# Designing a minibinder against Spx

How can a small helical protein hold a surface that mixes both kinds of charge with exposed hydrophobic groups? This site on Spx, a transcriptional regulator from Lactiplantibacillus, poses that problem. It offers basic residues, acidic residues and leucines, mostly on helices.

Target sequence: MIMMYTQSGCRSCMTARRWFNKHGIKFQEKNFSRHPPKLEELRKILALSDSGLDDIVSSRSQAYSKFGPELLDLPLNTALQILCDYPKLLRRPIIVSNTKLQIGFNEDEIRKFIPRSIRRLECDDLLKQLEPPQI

Starting binder: SEEVRKDLKYLEERLKEVLGKYGDKEASDLFDEFLEMVENAKTESEKDKVIDKTHSMLKKFKKSRA

Here is the predicted structure of the unmutated complex.
Amino acid sequence: MIMMYTQSGCRSCMTARRWFNKHGIKFQEKNFSRHPPKLEELRKILALSDSGLDDIVSSRSQAYSKFGPELLDLPLNTALQILCDYPKLLRRPIIVSNTKLQIGFNEDEIRKFIPRSIRRLECDDLLKQLEPPQI
Amino acid sequence: SEEVRKDLKYLEERLKEVLGKYGDKEASDLFDEFLEMVENAKTESEKDKVIDKTHSMLKKFKKSRA
Repeated sequence: MIMMYTQSGCRSCMTARRWFNKHGIKFQEKNFSRHPPKLEELRKILALSDSGLDDIVSSRSQAYSKFGPELLDLPLNTALQILCDYPKLLRRPIIVSNTKLQIGFNEDEIRKFIPRSIRRLECDDLLKQLEPPQI
Repeated sequence: SEEVRKDLKYLEERLKEVLGKYGDKEASDLFDEFLEMVENAKTESEKDKVIDKTHSMLKKFKKSRA
């Protein structure tokens, strides 16, 4: 099951949604602007992240300027509760499965949600197109 | 897992076959970059990402040859 966590007024969320639909990939969506994050959801996201809170916190958000840059220095449970209370501090979209995490939209990285066998076949198709002519 | 390892081995063999026929530095560098990515990928997530990075590299290589 793929879950896309979005917020209202998010252009990259719209781009991600269109991309998943174009590729026929099923997903469910939760808008954090309307349905606040739960601690368990953020813990799952963190468990898949490479750099923890640094990966998921938006340092450029208007909410970030209000809370100051020290959010990342707080005890983890405190920081997560603040993110639940102020989801505008989160990067968007957050796209998660049991094994994979994508923060934001990147056309090359988002491809990890395409089944690996299909991605391998696409590589093979590119390689067929690159084969030099043989005599 | 063993599945991702098999997929990477398949790609290695296909890359070697196709890029080896070019005989130029760009093709050789691309194959060497693939091998380096595989060697540096320690986790299952990192190994899975190699497939997507390979796709991106091949797209760029194809575009440069167009």

All structures and binding outcomes here are predicted by computer, not measured. Each round mutates the working design, the best binder up to that point, and is compared with it. Residues numbered above 66 always belong to the target, and lower numbers belong to the binder unless stated.

## Round 1

In helix 3, D48 forms salt bridges with R116 and R119, D52 pairs with R119, and K59 rests on L126. How do D48→L, D52→A and K59→V affect affinity?

Result: Predicted affinity hardly changes, so the start stays. The binder shifts: L48 meets K100, A52 meets E109, R111 and K112, and V59 makes only faint contact. D7 picks up R119, perhaps offsetting the lost bridges.

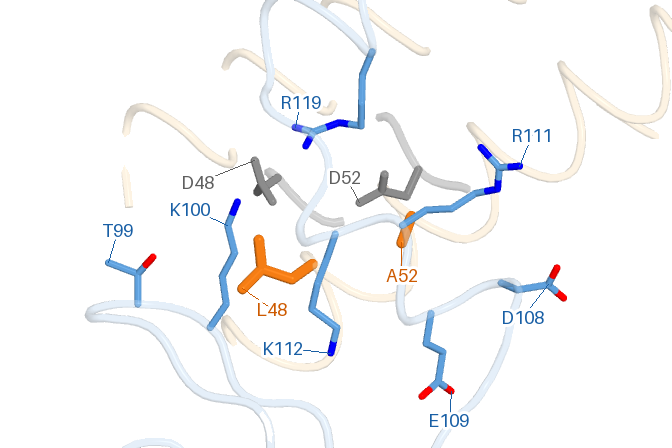
D52→A and D48→L near target K100, R111 and R119, with old side chains gray, new ones orange and target residues blue. Dashes in these pictures mark polar contacts in a single prediction; the text goes by what most predictions agree on, which may be fewer bonds.

## Round 2

R14 in helix 1 bridges D124 and E131, while D48 and D52 pair with arginines. Are R14→Y, D48→N and D52→Y likely to hurt the interaction?

Result: Yes, severely, in the prediction. No reliable complex emerges. Removing bridges from both helices at once may be too much.

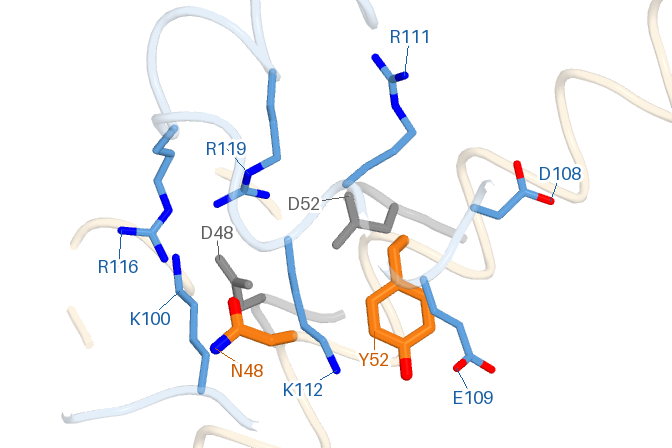
D52→Y and D48→N near target R111, R116 and R119.

## Round 3

In helix 1, V4 touches R116, D7 pairs with R116 and R120, and Y10 lies against R120 and hydrogen-bonds to D124. Are V4→I, D7→K and Y10→F harmful or helpful?

Result: Very harmful to predicted binding, leaving the binder's placement uncertain. Lysine between two arginines plausibly causes repulsion, though the mutations cannot be separated.

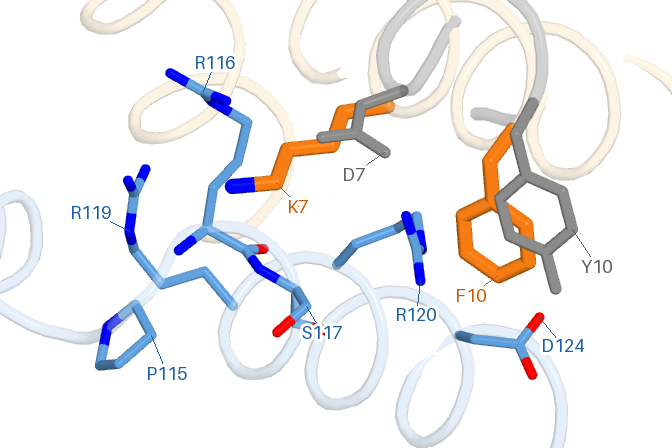
D7→K and Y10→F, overlaid on the earlier pose, near target R116, R120 and D124.

## Round 4

Y10 contacts R120 and D124. Y22 touches L130 and P132 and hydrogen-bonds to the L130 backbone. H55, in helix 3, touches R111, E122, C123 and L126. What do Y10→W, Y22→F and H55→S do to affinity?

Result: Predicted affinity increases, and all three enter the working design. W10 lies against R120 and D124, F22 keeps L130, and S55 only grazes the target. A broad indole suits arginine's flat face, but the contacts, mostly losses, do not explain the gain.

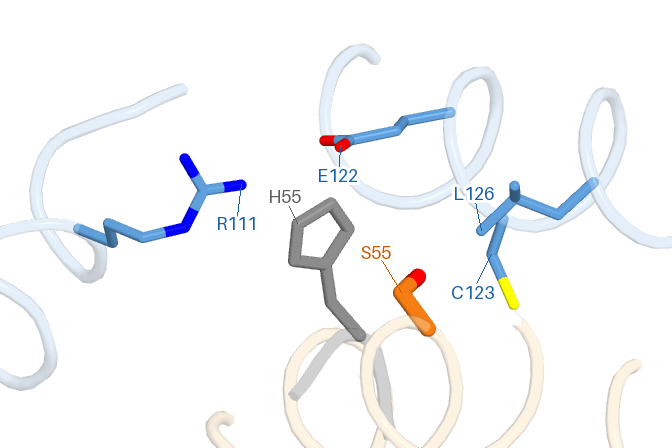
H55→S near target R111, E122, C123 and L126.

## Round 5

E17 in helix 1 sits near the like-charged E131. S55 grazes C123 and L126, and L58 touches L126, L127 and L130. Might E17→N, S55→I and L58→I weaken the interaction?

Result: No, modelled binding stays about level, and they are not kept. N17 leaves the interface, I55 reaches R119, E122 and C123, and I58 loses L130. Gains and losses may cancel.

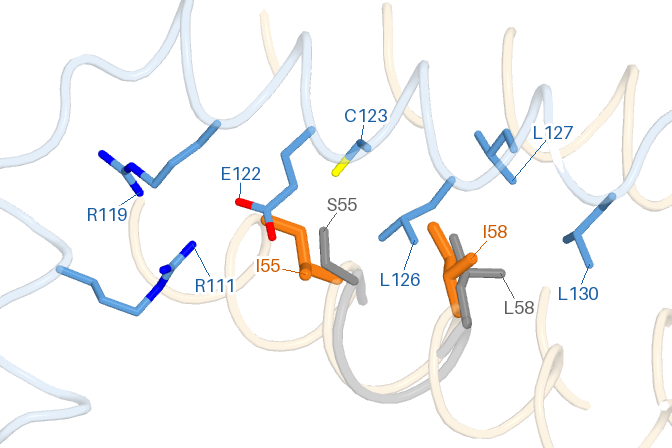
L58→I and S55→I near target E122, C123, L126 and L130.

## Round 6

K21 touches P132, I51 lies against R116 and R119, and D52 now pairs with R111. Do K21→E, I51→V and D52→N help or harm the complex?

Result: They are predicted to harm it. E21 drifts from P132, V51 keeps both arginines, and N52 hydrogen-bonds to R119 and the D108 backbone. These bonds may not make up for the lost bridges, D52 to R111 and D48 to K100.

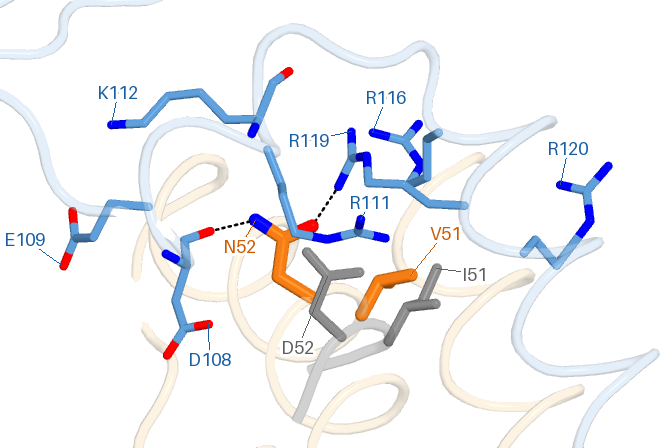
D52→N and I51→V near target D108, R111, R116 and R119.

## Round 7

E17 neighbors E131, V18 touches L127 and E131, and D52 bridges R111. How does affinity respond to E17→D, V18→I and D52→S?

Result: Predicted affinity falls sharply. D17 and I18 keep the old neighbors, while S52 touches R111 without a salt bridge. That loss may contribute, but the modest contact changes hardly explain so large a drop.

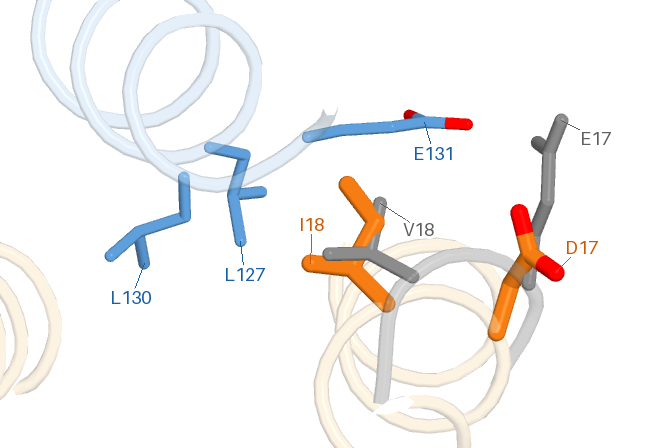
V18→I and E17→D near target L127, L130 and E131.

## Round 8

D7 pairs with R116 and R120, D48 pairs with K100, R116 and R119, and L58 meets the target's leucines. Would D7→W, D48→Y and L58→Y hurt?

Result: Yes, predicted binding is much poorer, with no trustworthy arrangement. Two acids facing the basic patch disappear, and three large rings may crowd the interface.

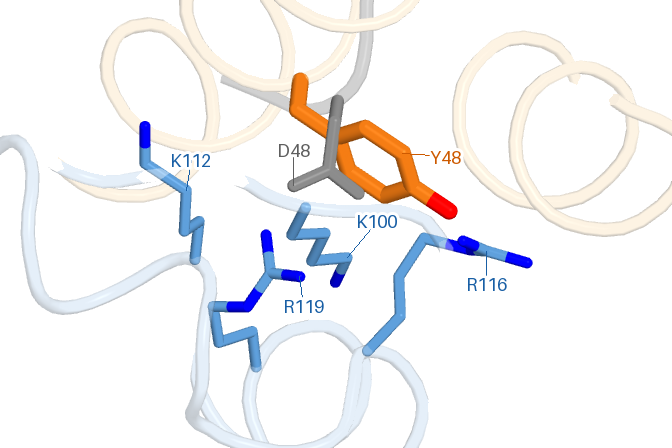
D48→Y, overlaid on the earlier pose, near target K100, R116 and R119.

## Round 9

V4 touches R116. Late in helix 3, K59 rests on L126, and K62 touches L130 and hydrogen-bonds to Q129. Are V4→N, K59→F and K62→L harmful or helpful?

Result: Very helpful to predicted binding, so all three join the working design. The binder shifts. N4 hydrogen-bonds to R116, F59 covers R111, E122 and L126, and L62 meets C123, L126, L127 and L130. D52 gains a bridge to K100, and K49 gains one to target D50. Nonpolar side chains probably cover the leucine patch better than lysines, though no mutation earns sole credit.

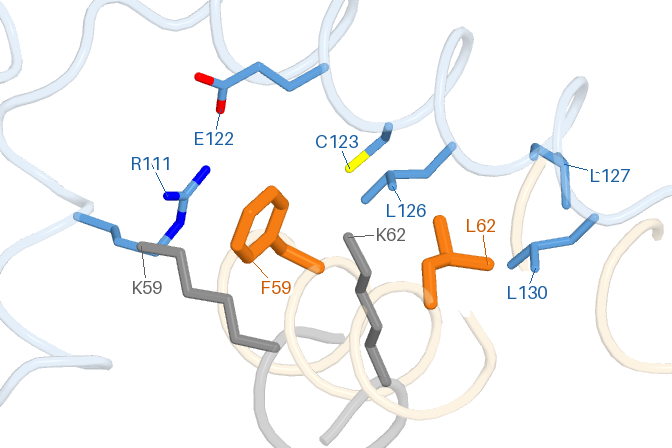
K62→L and K59→F near target R111, C123, L126 and L130, with the old binder overlaid on the new pose.

## Round 10

In helix 1, E3 brushes R116, W10 lies against R120, and E17 brushes L127. What effect do E3→Y, W10→K and E17→L have on affinity?

Result: Computed affinity drops steeply. Y3 and L17 find no lasting partner, and K10 scarcely reaches R120. The binder shifts and loses several bridges, including D7 to R116. A cation probably suits R120 less well than a ring does.

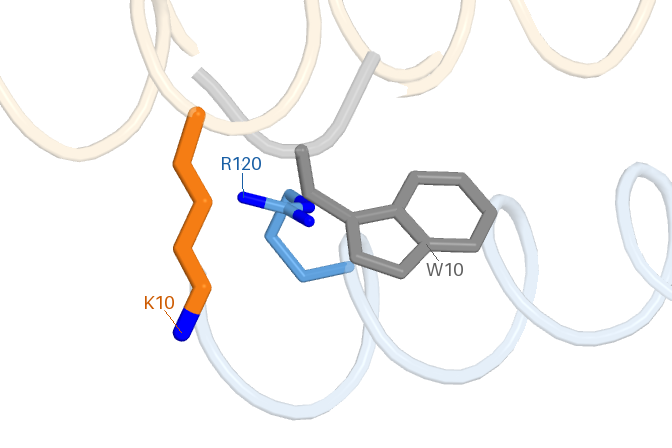
W10→K beside target R120, with the old binder overlaid on the new pose.

## Round 11

N4 hydrogen-bonds to R116, K21 bridges E131, and F59 covers R111, E122 and L126. Are N4→W, K21→R and F59→N likely to hurt?

Result: No, the predicted interaction is much the same, and the working design stands. W4 loses contact, R21 bonds to the L127 backbone, and N59 hydrogen-bonds to R111. R14 regains a bridge to D124, which may compensate. Neither N4 nor F59 looks indispensable.

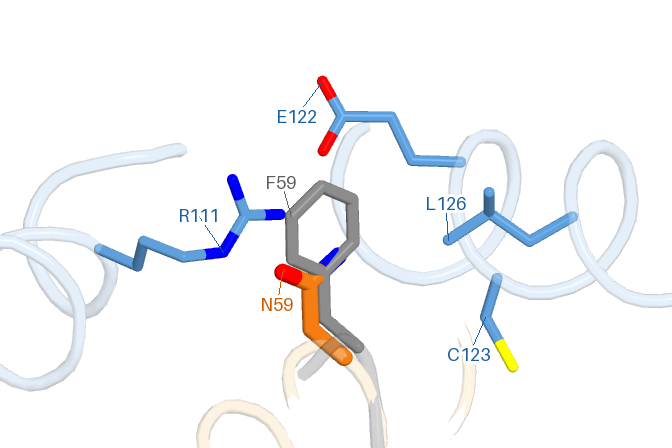
F59→N near target R111, E122 and L126.

## Round 12

E3 brushes R116, K21 pairs with E131, and K60 in helix 3 pairs with D108. Do E3→R, K21→R and K60→M harm or help?

Result: Neither, as modelled, so they are set aside. R3 approaches the like-charged R116, R21 bonds to the L127 backbone, and M60 still touches D108. R14 again reaches D124. The two lysine bridges seem replaceable.

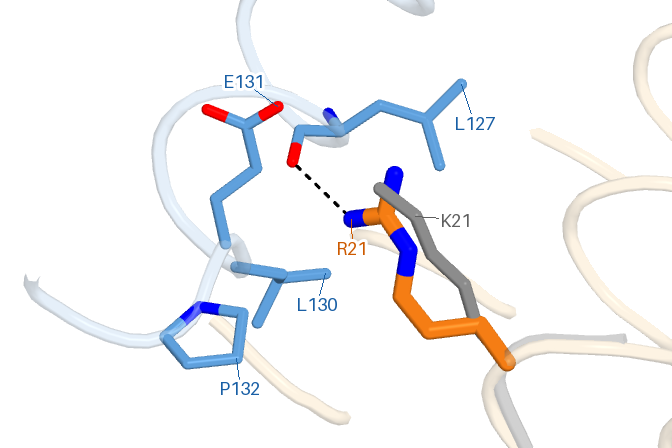
K21→R near target L127, L130 and E131.

## Round 13

D52 bridges K100 and R119 and touches K112, S55 grazes R119 and C123, and L62 sits on the leucine patch. How do D52→W, S55→D and L62→F change affinity?

Result: Predicted affinity decreases. W52 retains only K112, D55 pairs with R111, and F62 keeps the leucine's partners. K100 loses its bridges to both D48 and D52, which the new pairings may not repay.

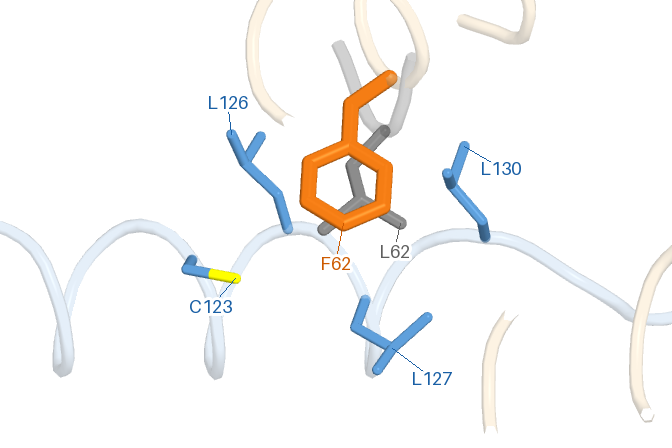
L62→F near target C123, L126, L127 and L130.

## Round 14

W10 lies against R120, D32 in helix 2 has no lasting target contact, and D52 bridges K100 and R119. Could W10→F, D32→N and D52→S damage the interaction?

Result: Yes, the predicted loss is large. F10 touches R120 and C123, N32 stays away, and S52 trades its bridges for a bond to the E109 backbone. D48 also loses its bridge to R116. Weaker pairing with the basic patch is a plausible cause, though the smaller ring may matter too.

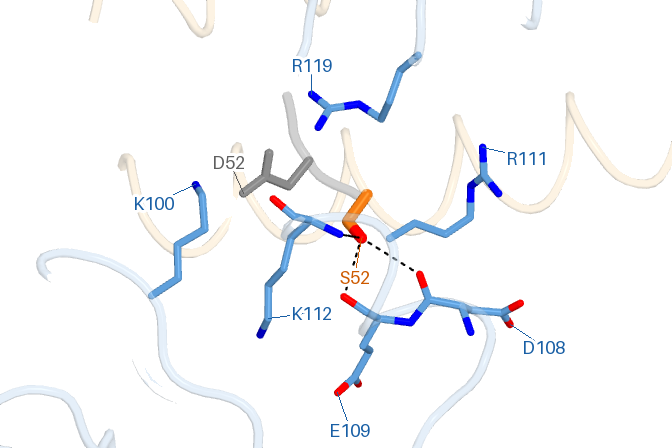
D52→S near target K100, E109, K112 and R119.

## Round 15

D52 pairs with K100 and R119. At the end of helix 3, K63 touches L126 and R65 touches L130. Are D52→Y, K63→W and R65→W helpful or harmful?

Result: Strongly harmful in the prediction, which yields no dependable complex. Lost charge pairing and added bulk could each contribute.

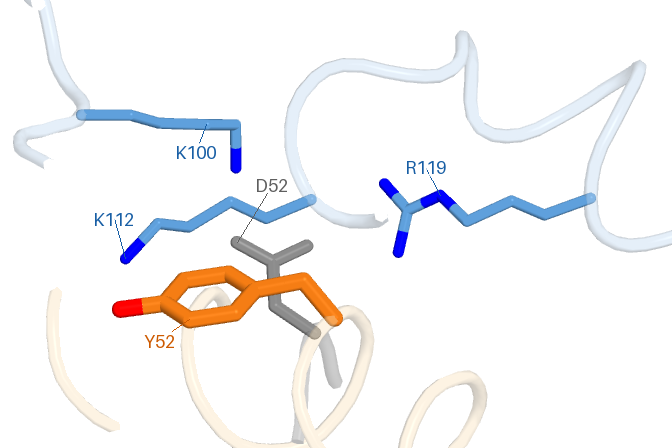
D52→Y, overlaid on the earlier pose, near target K100, K112 and R119.

## Round 16

Along helix 3, I51 touches R116, S55 grazes R119 and C123, and F59 covers R111, E122 and L126. What happens to affinity with I51→E, S55→E and F59→D?

Result: Expected affinity falls greatly, and the binding geometry is uncertain. Despite the nearby arginines, the new acids may repel E122 or the binder's own D48 and D52, and they remove nonpolar contact.

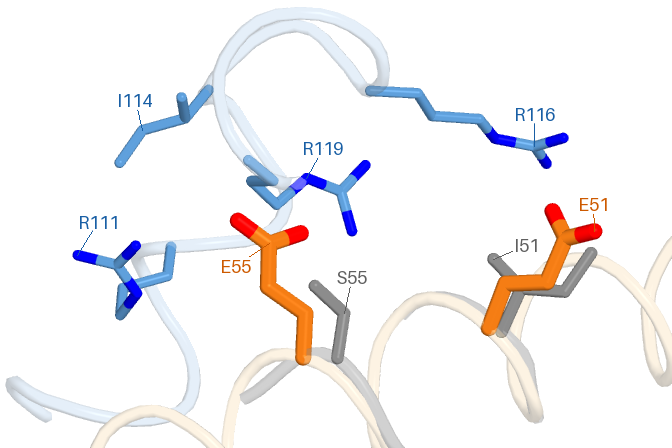
S55→E and I51→E, overlaid on the earlier pose, near target R111, R116 and R119.

## What this target wants

The best design comes from round 9 and carries V4→N, Y10→W, Y22→F, H55→S, K59→F and K62→L. Its predicted binding is far better than the start's, with a confidently modelled interface.

Final binder: SEENRKDLKWLEERLKEVLGKFGDKEASDLFDEFLEMVENAKTESEKDKVIDKTSSMLFKFLKSRA

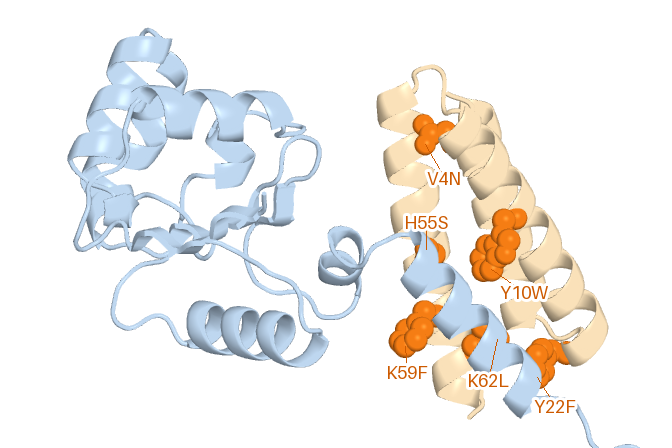
The final complex, with the target pale blue, the binder pale orange and side chains that differ from the start as orange spheres.

The predictions favor acids at binder positions 7, 48 and 52, facing K100, R116, R119 and R120. Replacing D48 and D52 is tolerated once, with a shifted pose, but every other variant lacking one of these acids fares worse.

They also favor nonpolar cover for C123, L126, L127 and L130, supplied by L62 with L58, F59 and F22, along with W10 against R120 and I51 against R116. Positions 4, 21 and 60 appear more forgiving, position 55 accepts serine or isoleucine, and position 59 can take asparagine.

The predictions discourage lysine at 7 or 10, large rings in place of the three acids, and extra acids at 51, 55 and 59. Because mutations always come in groups, these preferences remain inferences.